# Substitutions in an antibody Fv designed against a Staphylococcus massiliensis protein

The target is a staphylococcal protein from Staphylococcus massiliensis: MVSEPFYNGGTRLEVIDMNFMQIYLQKLMQSWYQESIYHYQDVLDTKLKNINDYINYLKDKKDYIKEIIDSLTIELENKYIDMMEQHQIRYAENLSGQDIESMKHHLNEIEADYARLEDHLSEQNRRKLTMEQECDLLERIAVVS

The starting Fv, with its heavy chain (HC) and light chain (LC) each numbered sequentially: VH: QVQLQQPGTDLVKPGASVKLSCKASGYFLTIYPMHWVKQRPGQGLEWIGNIRPKNGKINQNEKFKNKATLTVDKSSSTAYMHLSSLTSEDSAVYYCAIEDRPLLYWGQGTTLTVSS VL: DIVMTQSQKFMSTSVGDRVSVTCKASQNIDDYLAWYQQKPGQSPKALIYSASTRASGVPDRFTGSGSGTDFTLTISDVQSEDLTEYFCEQDYTKLLTFGGGTKLEIK

Nothing here is measured; all structures and effects on binding are predictions.

Step 1. The substitutions are R to Y at HC position 101 and S to W at LC position 50. The arginine forms a salt bridge with target D113 and lies near the like-charged K61, while the serine grazes target R116. With both in place, binding is expected to fall sharply relative to the starting design, which remains the incumbent. The variant cannot be placed reliably on the target, so lost charge pairing and excess bulk are only possible causes.

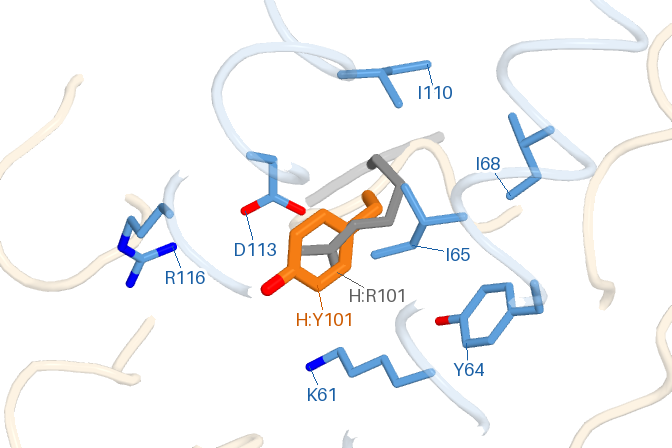
HC R to Y at position 101 is overlaid on the earlier pose, with the old side chain gray, the new orange, and target residues including K61 and D113 blue. These views use one predicted model apiece and draw its polar contacts as dashes; the description keeps to bonds found in a majority of the models.

Step 2. N to D at HC position 55 alters a CDR-H2 residue that has no stable contact with the target. Predicted binding is enhanced, and the variant becomes the incumbent. The aspartate rests against target Y64, which gains a backbone hydrogen bond with HC I31 and loses its hydrogen bond with HC E99. The benefit may come from the loops resettling around this tyrosine.

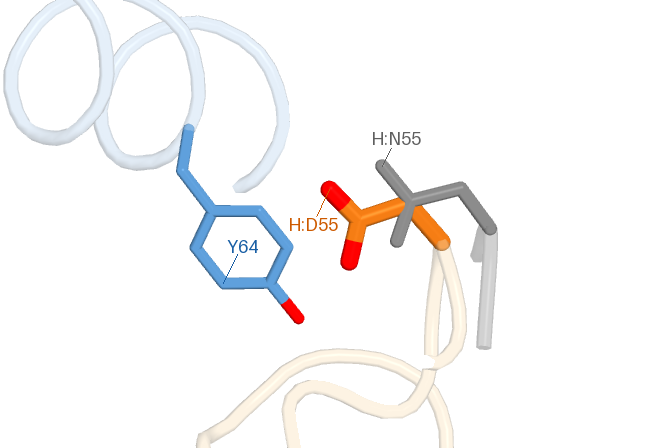
HC N to D at position 55 is shown with target Y64.

Step 3. K to N is introduced at both HC positions 54 and 57. The first lysine touches target Y64, E67 and S71, and the second pairs with target D60. Taken together, the substitutions appear neutral for predicted binding and are not kept. HC N54 retains only packing against target Y64, and HC N57 makes no lasting contact, suggesting that the lysines' polar interactions contribute little overall.

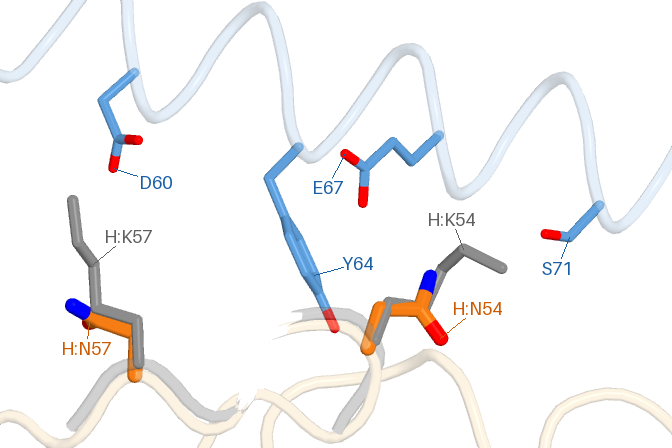
HC K to N at positions 54 and 57 is shown with target D60, Y64, E67 and S71.

Step 4. The LC receives Y to F at position 32 and K to E at position 94. The tyrosine lies against target R116 and H120, and the lysine against target Y57. Modelled binding improves, and both substitutions are carried forward. LC F32 additionally reaches target L117, while LC E94 adds a backbone hydrogen bond with target Y57. A less polar ring may suit the leucine, but its effect cannot be separated from that of the charge reversal.

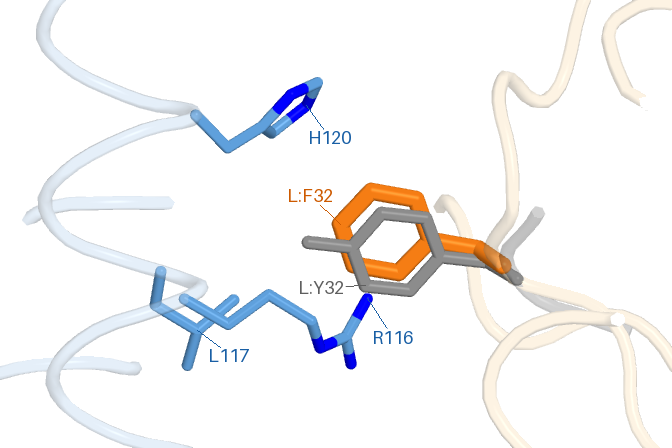
LC Y to F at position 32 is shown with target R116, L117 and H120.

Step 5. D to E at HC position 100 accompanies E to D at LC position 94. The old residues hydrogen-bond with target H106 and Y57, respectively. We would expect this variant to bind more weakly than the incumbent, which stands. HC E100 leaves target H106 for a salt bridge with K61, and LC D94 still touches target Y57 but loses the backbone hydrogen bond. Since charge is conserved, side-chain length probably matters at one or both sites.

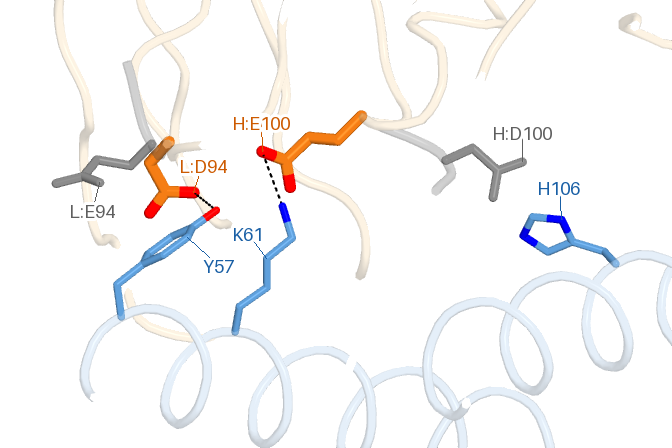
HC D to E at position 100 and LC E to D at position 94 are shown with target Y57, K61 and H106.

Step 6. The HC receives P to F at position 33 and P to I at position 53. The first proline packs against target Y64, which the second only brushes. Binding is expected to decrease greatly, and the pair is discarded. HC F33 contacts target Y64, but HC I53 has no steady partner. HC I31 and K54 lose their backbone hydrogen bonds with that tyrosine, and HC R52 loses its salt bridge with target D60. One or both prolines may hold these loops in shape.

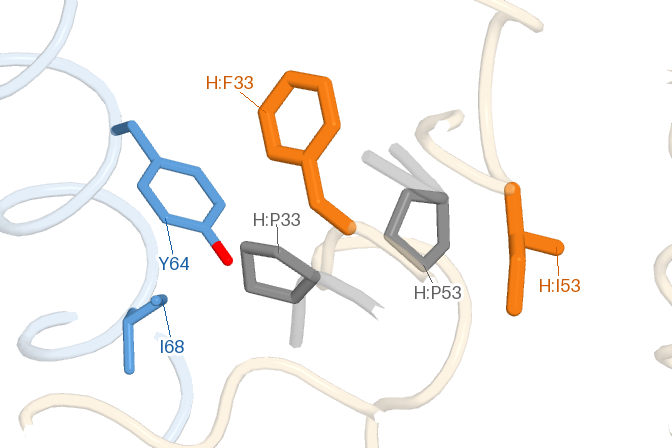
HC P to F at position 33 and P to I at position 53 are shown with target Y64 and I68.

Step 7. P to S at HC position 33 is combined with Y to H at LC position 92. The proline touches target Y64, while the tyrosine meets target Y54 through packing and a backbone hydrogen bond. Predicted binding is greatly diminished, so the incumbent stays. No dependable model of the complex emerges, though a looser loop or a smaller aromatic surface could be responsible.

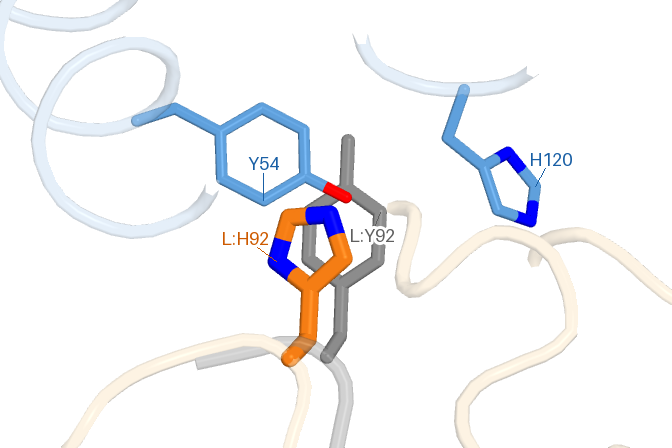
LC Y to H at position 92 is shown with target Y54 and H120.

Step 8. The LC receives S to Q at position 50 and T to Y at position 93. The serine now hydrogen-bonds with target R116, and the threonine skims target Y57. The pair appears to leave computed binding about level and is not adopted. LC Q50 packs against target R116 without the hydrogen bond, and LC Y93 spans target Y54 and Y57. The added contact brings no evident net benefit.

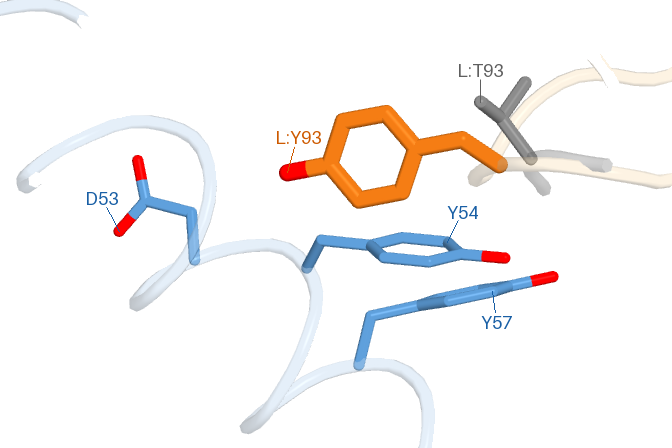
LC T to Y at position 93 is shown with target D53, Y54 and Y57.

Step 9. I to W at HC position 31 is paired with T to Y at LC position 93. The isoleucine touches target Y64, E67 and I68, whereas the threonine scarcely reaches target Y57. Modelled binding remains comparable, and the incumbent is retained. HC W31 keeps the backbone hydrogen bond with target Y64 but packs along I68, S71, L72 and E75. LC Y93 again spans target Y54 and Y57. The tryptophan may simply exchange one patch of helix for another.

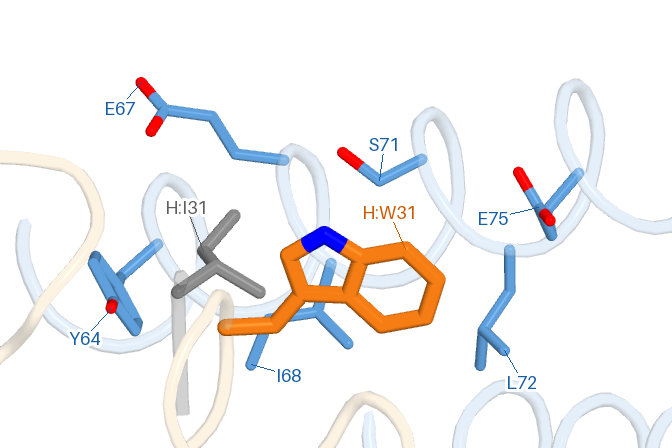
HC I to W at position 31 is shown with target Y64, E67, I68, S71, L72 and E75.

Step 10. The substitutions are R to W at HC position 101 and Y to D at LC position 92. The arginine pairs with target D113 and packs against I65 and I110, near the positive K61 and R116; the tyrosine contacts target Y54. We would expect much weaker binding, and neither is kept. HC W101 touches target K61, I65, D113 and L117 without a salt bridge, while LC D92 still touches and hydrogen-bonds with target Y54. These contacts apparently fail to replace the arginine's charge, the tyrosine's ring, or both.

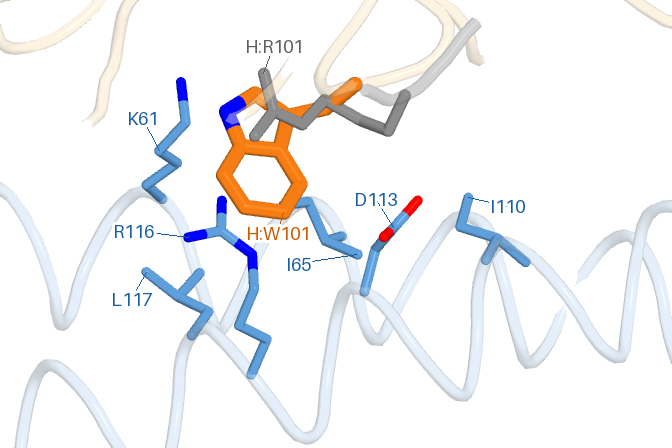
HC R to W at position 101 is shown with target K61, I65, I110, D113, R116 and L117.

Step 11. The HC receives Y to M at position 27 and P to I at position 53, replacing residues that lightly touch target M103 and Y64, respectively. Binding is expected to drop far below that of the incumbent, which stays. Without a trustworthy pose, contacts cannot explain the result. The isoleucine shared with step 6 casts suspicion on position 53, without isolating it.

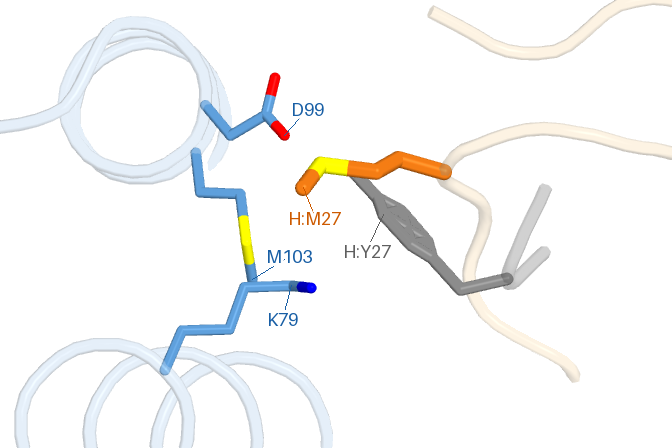
HC Y to M at position 27 is overlaid on the earlier pose with target K79, D99 and M103.

Step 12. The HC receives Y to W at position 32 and P to N at position 102. The tyrosine touches target I68 and hydrogen-bonds with H106, while the proline grazes target D113. Predicted binding is enhanced, and both substitutions enter the incumbent. HC W32 packs against target I68, L72 and H106, and HC N102 hydrogen-bonds with target D113. HC Y27 and F28 also engage target H106, although LC contacts with target R116 and L117 are lost. A larger ring bridging two helices, an amide suited to the acid, or both may account for the gain.

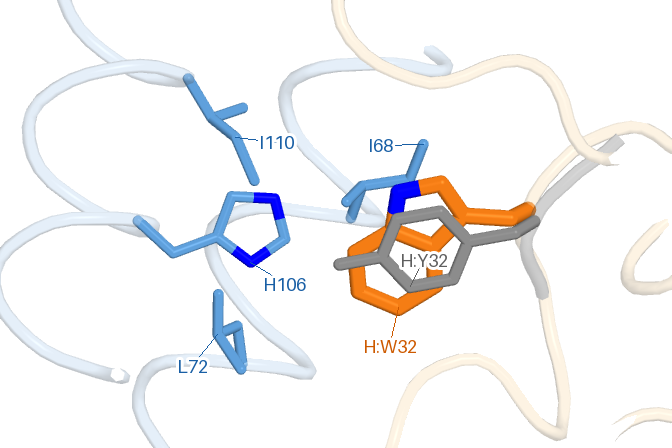
HC Y to W at position 32 is shown with target I68, L72, H106 and I110.

Step 13. The HC receives R to G at position 101 and N to I at position 102. The arginine now pairs with target E109 and lies against I110 and D113, the last being the asparagine's hydrogen-bond partner. Together, the substitutions appear to disfavor predicted binding and are dropped. HC G101 hardly reaches target D113, and HC I102 touches it without a hydrogen bond. This acidic patch probably prefers positive or polar partners.

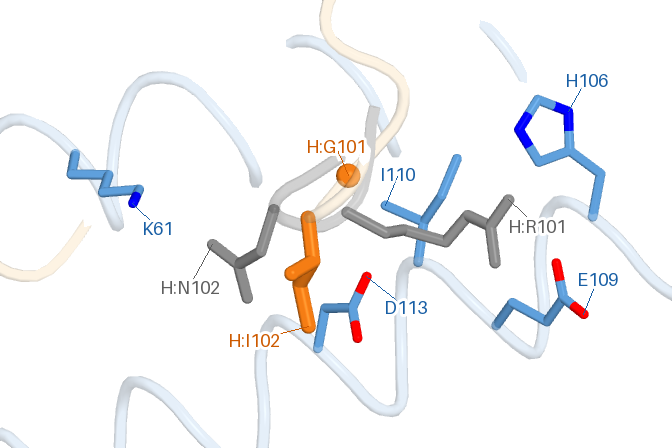
HC R to G at position 101 and N to I at position 102 are shown with target E109, I110 and D113.

Step 14. R to W at HC position 52 replaces a residue that forms a salt bridge with target D60 and rests against Y64. Modelled binding deteriorates severely, leaving the incumbent unchanged. No reliable pose is available, but the effect belongs to this substitution alone. Tryptophan cannot pair with the acid, and its rigid bulk may fit poorly beside the tyrosine.

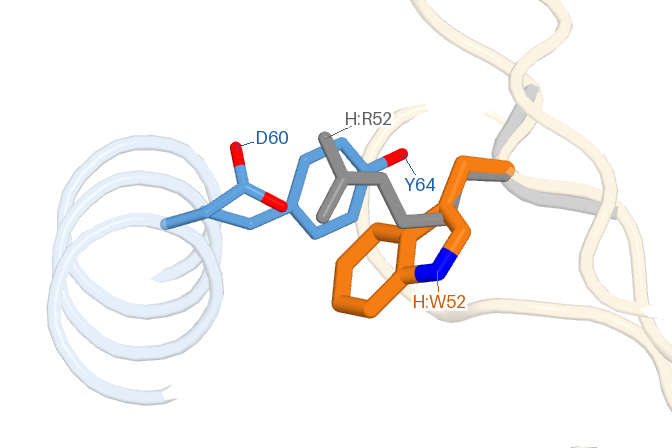
HC R to W at position 52 is overlaid on the earlier pose with target D60 and Y64.

Step 15. K to Y at HC position 54 accompanies Y to L at LC position 92. The lysine contacts target Y64 and pairs with E67, while the tyrosine contacts target Y54. We would expect far weaker binding, and the variant is set aside. Its placement is too uncertain to assign contacts. Because HC position 54 tolerates asparagine in step 3, added bulk there or loss of the LC ring seems a likelier cause than lost charge.

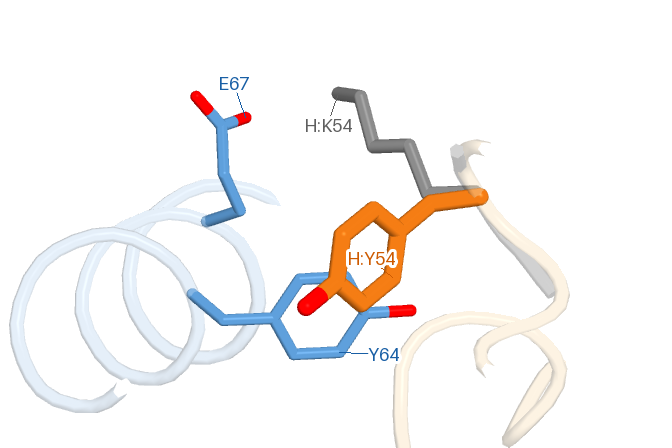
HC K to Y at position 54 is overlaid on the earlier pose with target Y64 and E67.

The best design overall is the incumbent from step 12, carrying HC W32, D55 and N102 with LC F32 and E94: VH: QVQLQQPGTDLVKPGASVKLSCKASGYFLTIWPMHWVKQRPGQGLEWIGNIRPKDGKINQNEKFKNKATLTVDKSSSTAYMHLSSLTSEDSAVYYCAIEDRNLLYWGQGTTLTVSS VL: DIVMTQSQKFMSTSVGDRVSVTCKASQNIDDFLAWYQQKPGQSPKALIYSASTRASGVPDRFTGSGSGTDFTLTISDVQSEDLTEYFCEQDYTELLTFGGGTKLEIK

It is predicted to bind far better than the starting design, with moderate confidence in its modelled interface.

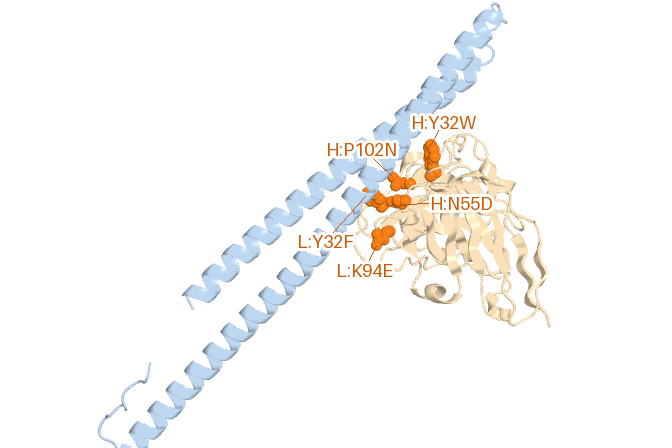
The final complex is shown with the target pale blue, the binder pale orange, and side chains that differ from the start as orange spheres.

The predictions favor a binder that surrounds target Y64 with HC I31, P33, R52, K54 and D55. Single substitutions support aspartate over asparagine at HC position 55, and arginine, paired with target D60, over tryptophan at HC position 52. Paired substitutions suggest a large aromatic at HC position 32 against target I68, L72 and H106, a short acid at HC position 100, and arginine and a polar amide at HC positions 101 and 102 facing target E109 and D113. In the LC, they point to F32 against target H120, Y92 against target Y54, and E94 against target Y57.

The predictions disfavor every variant that replaces HC P33, P53 or R101, or LC Y92, although none of these is changed alone. Larger side chains at HC position 31 and LC positions 50 and 93 appear tolerated but bring no predicted gain.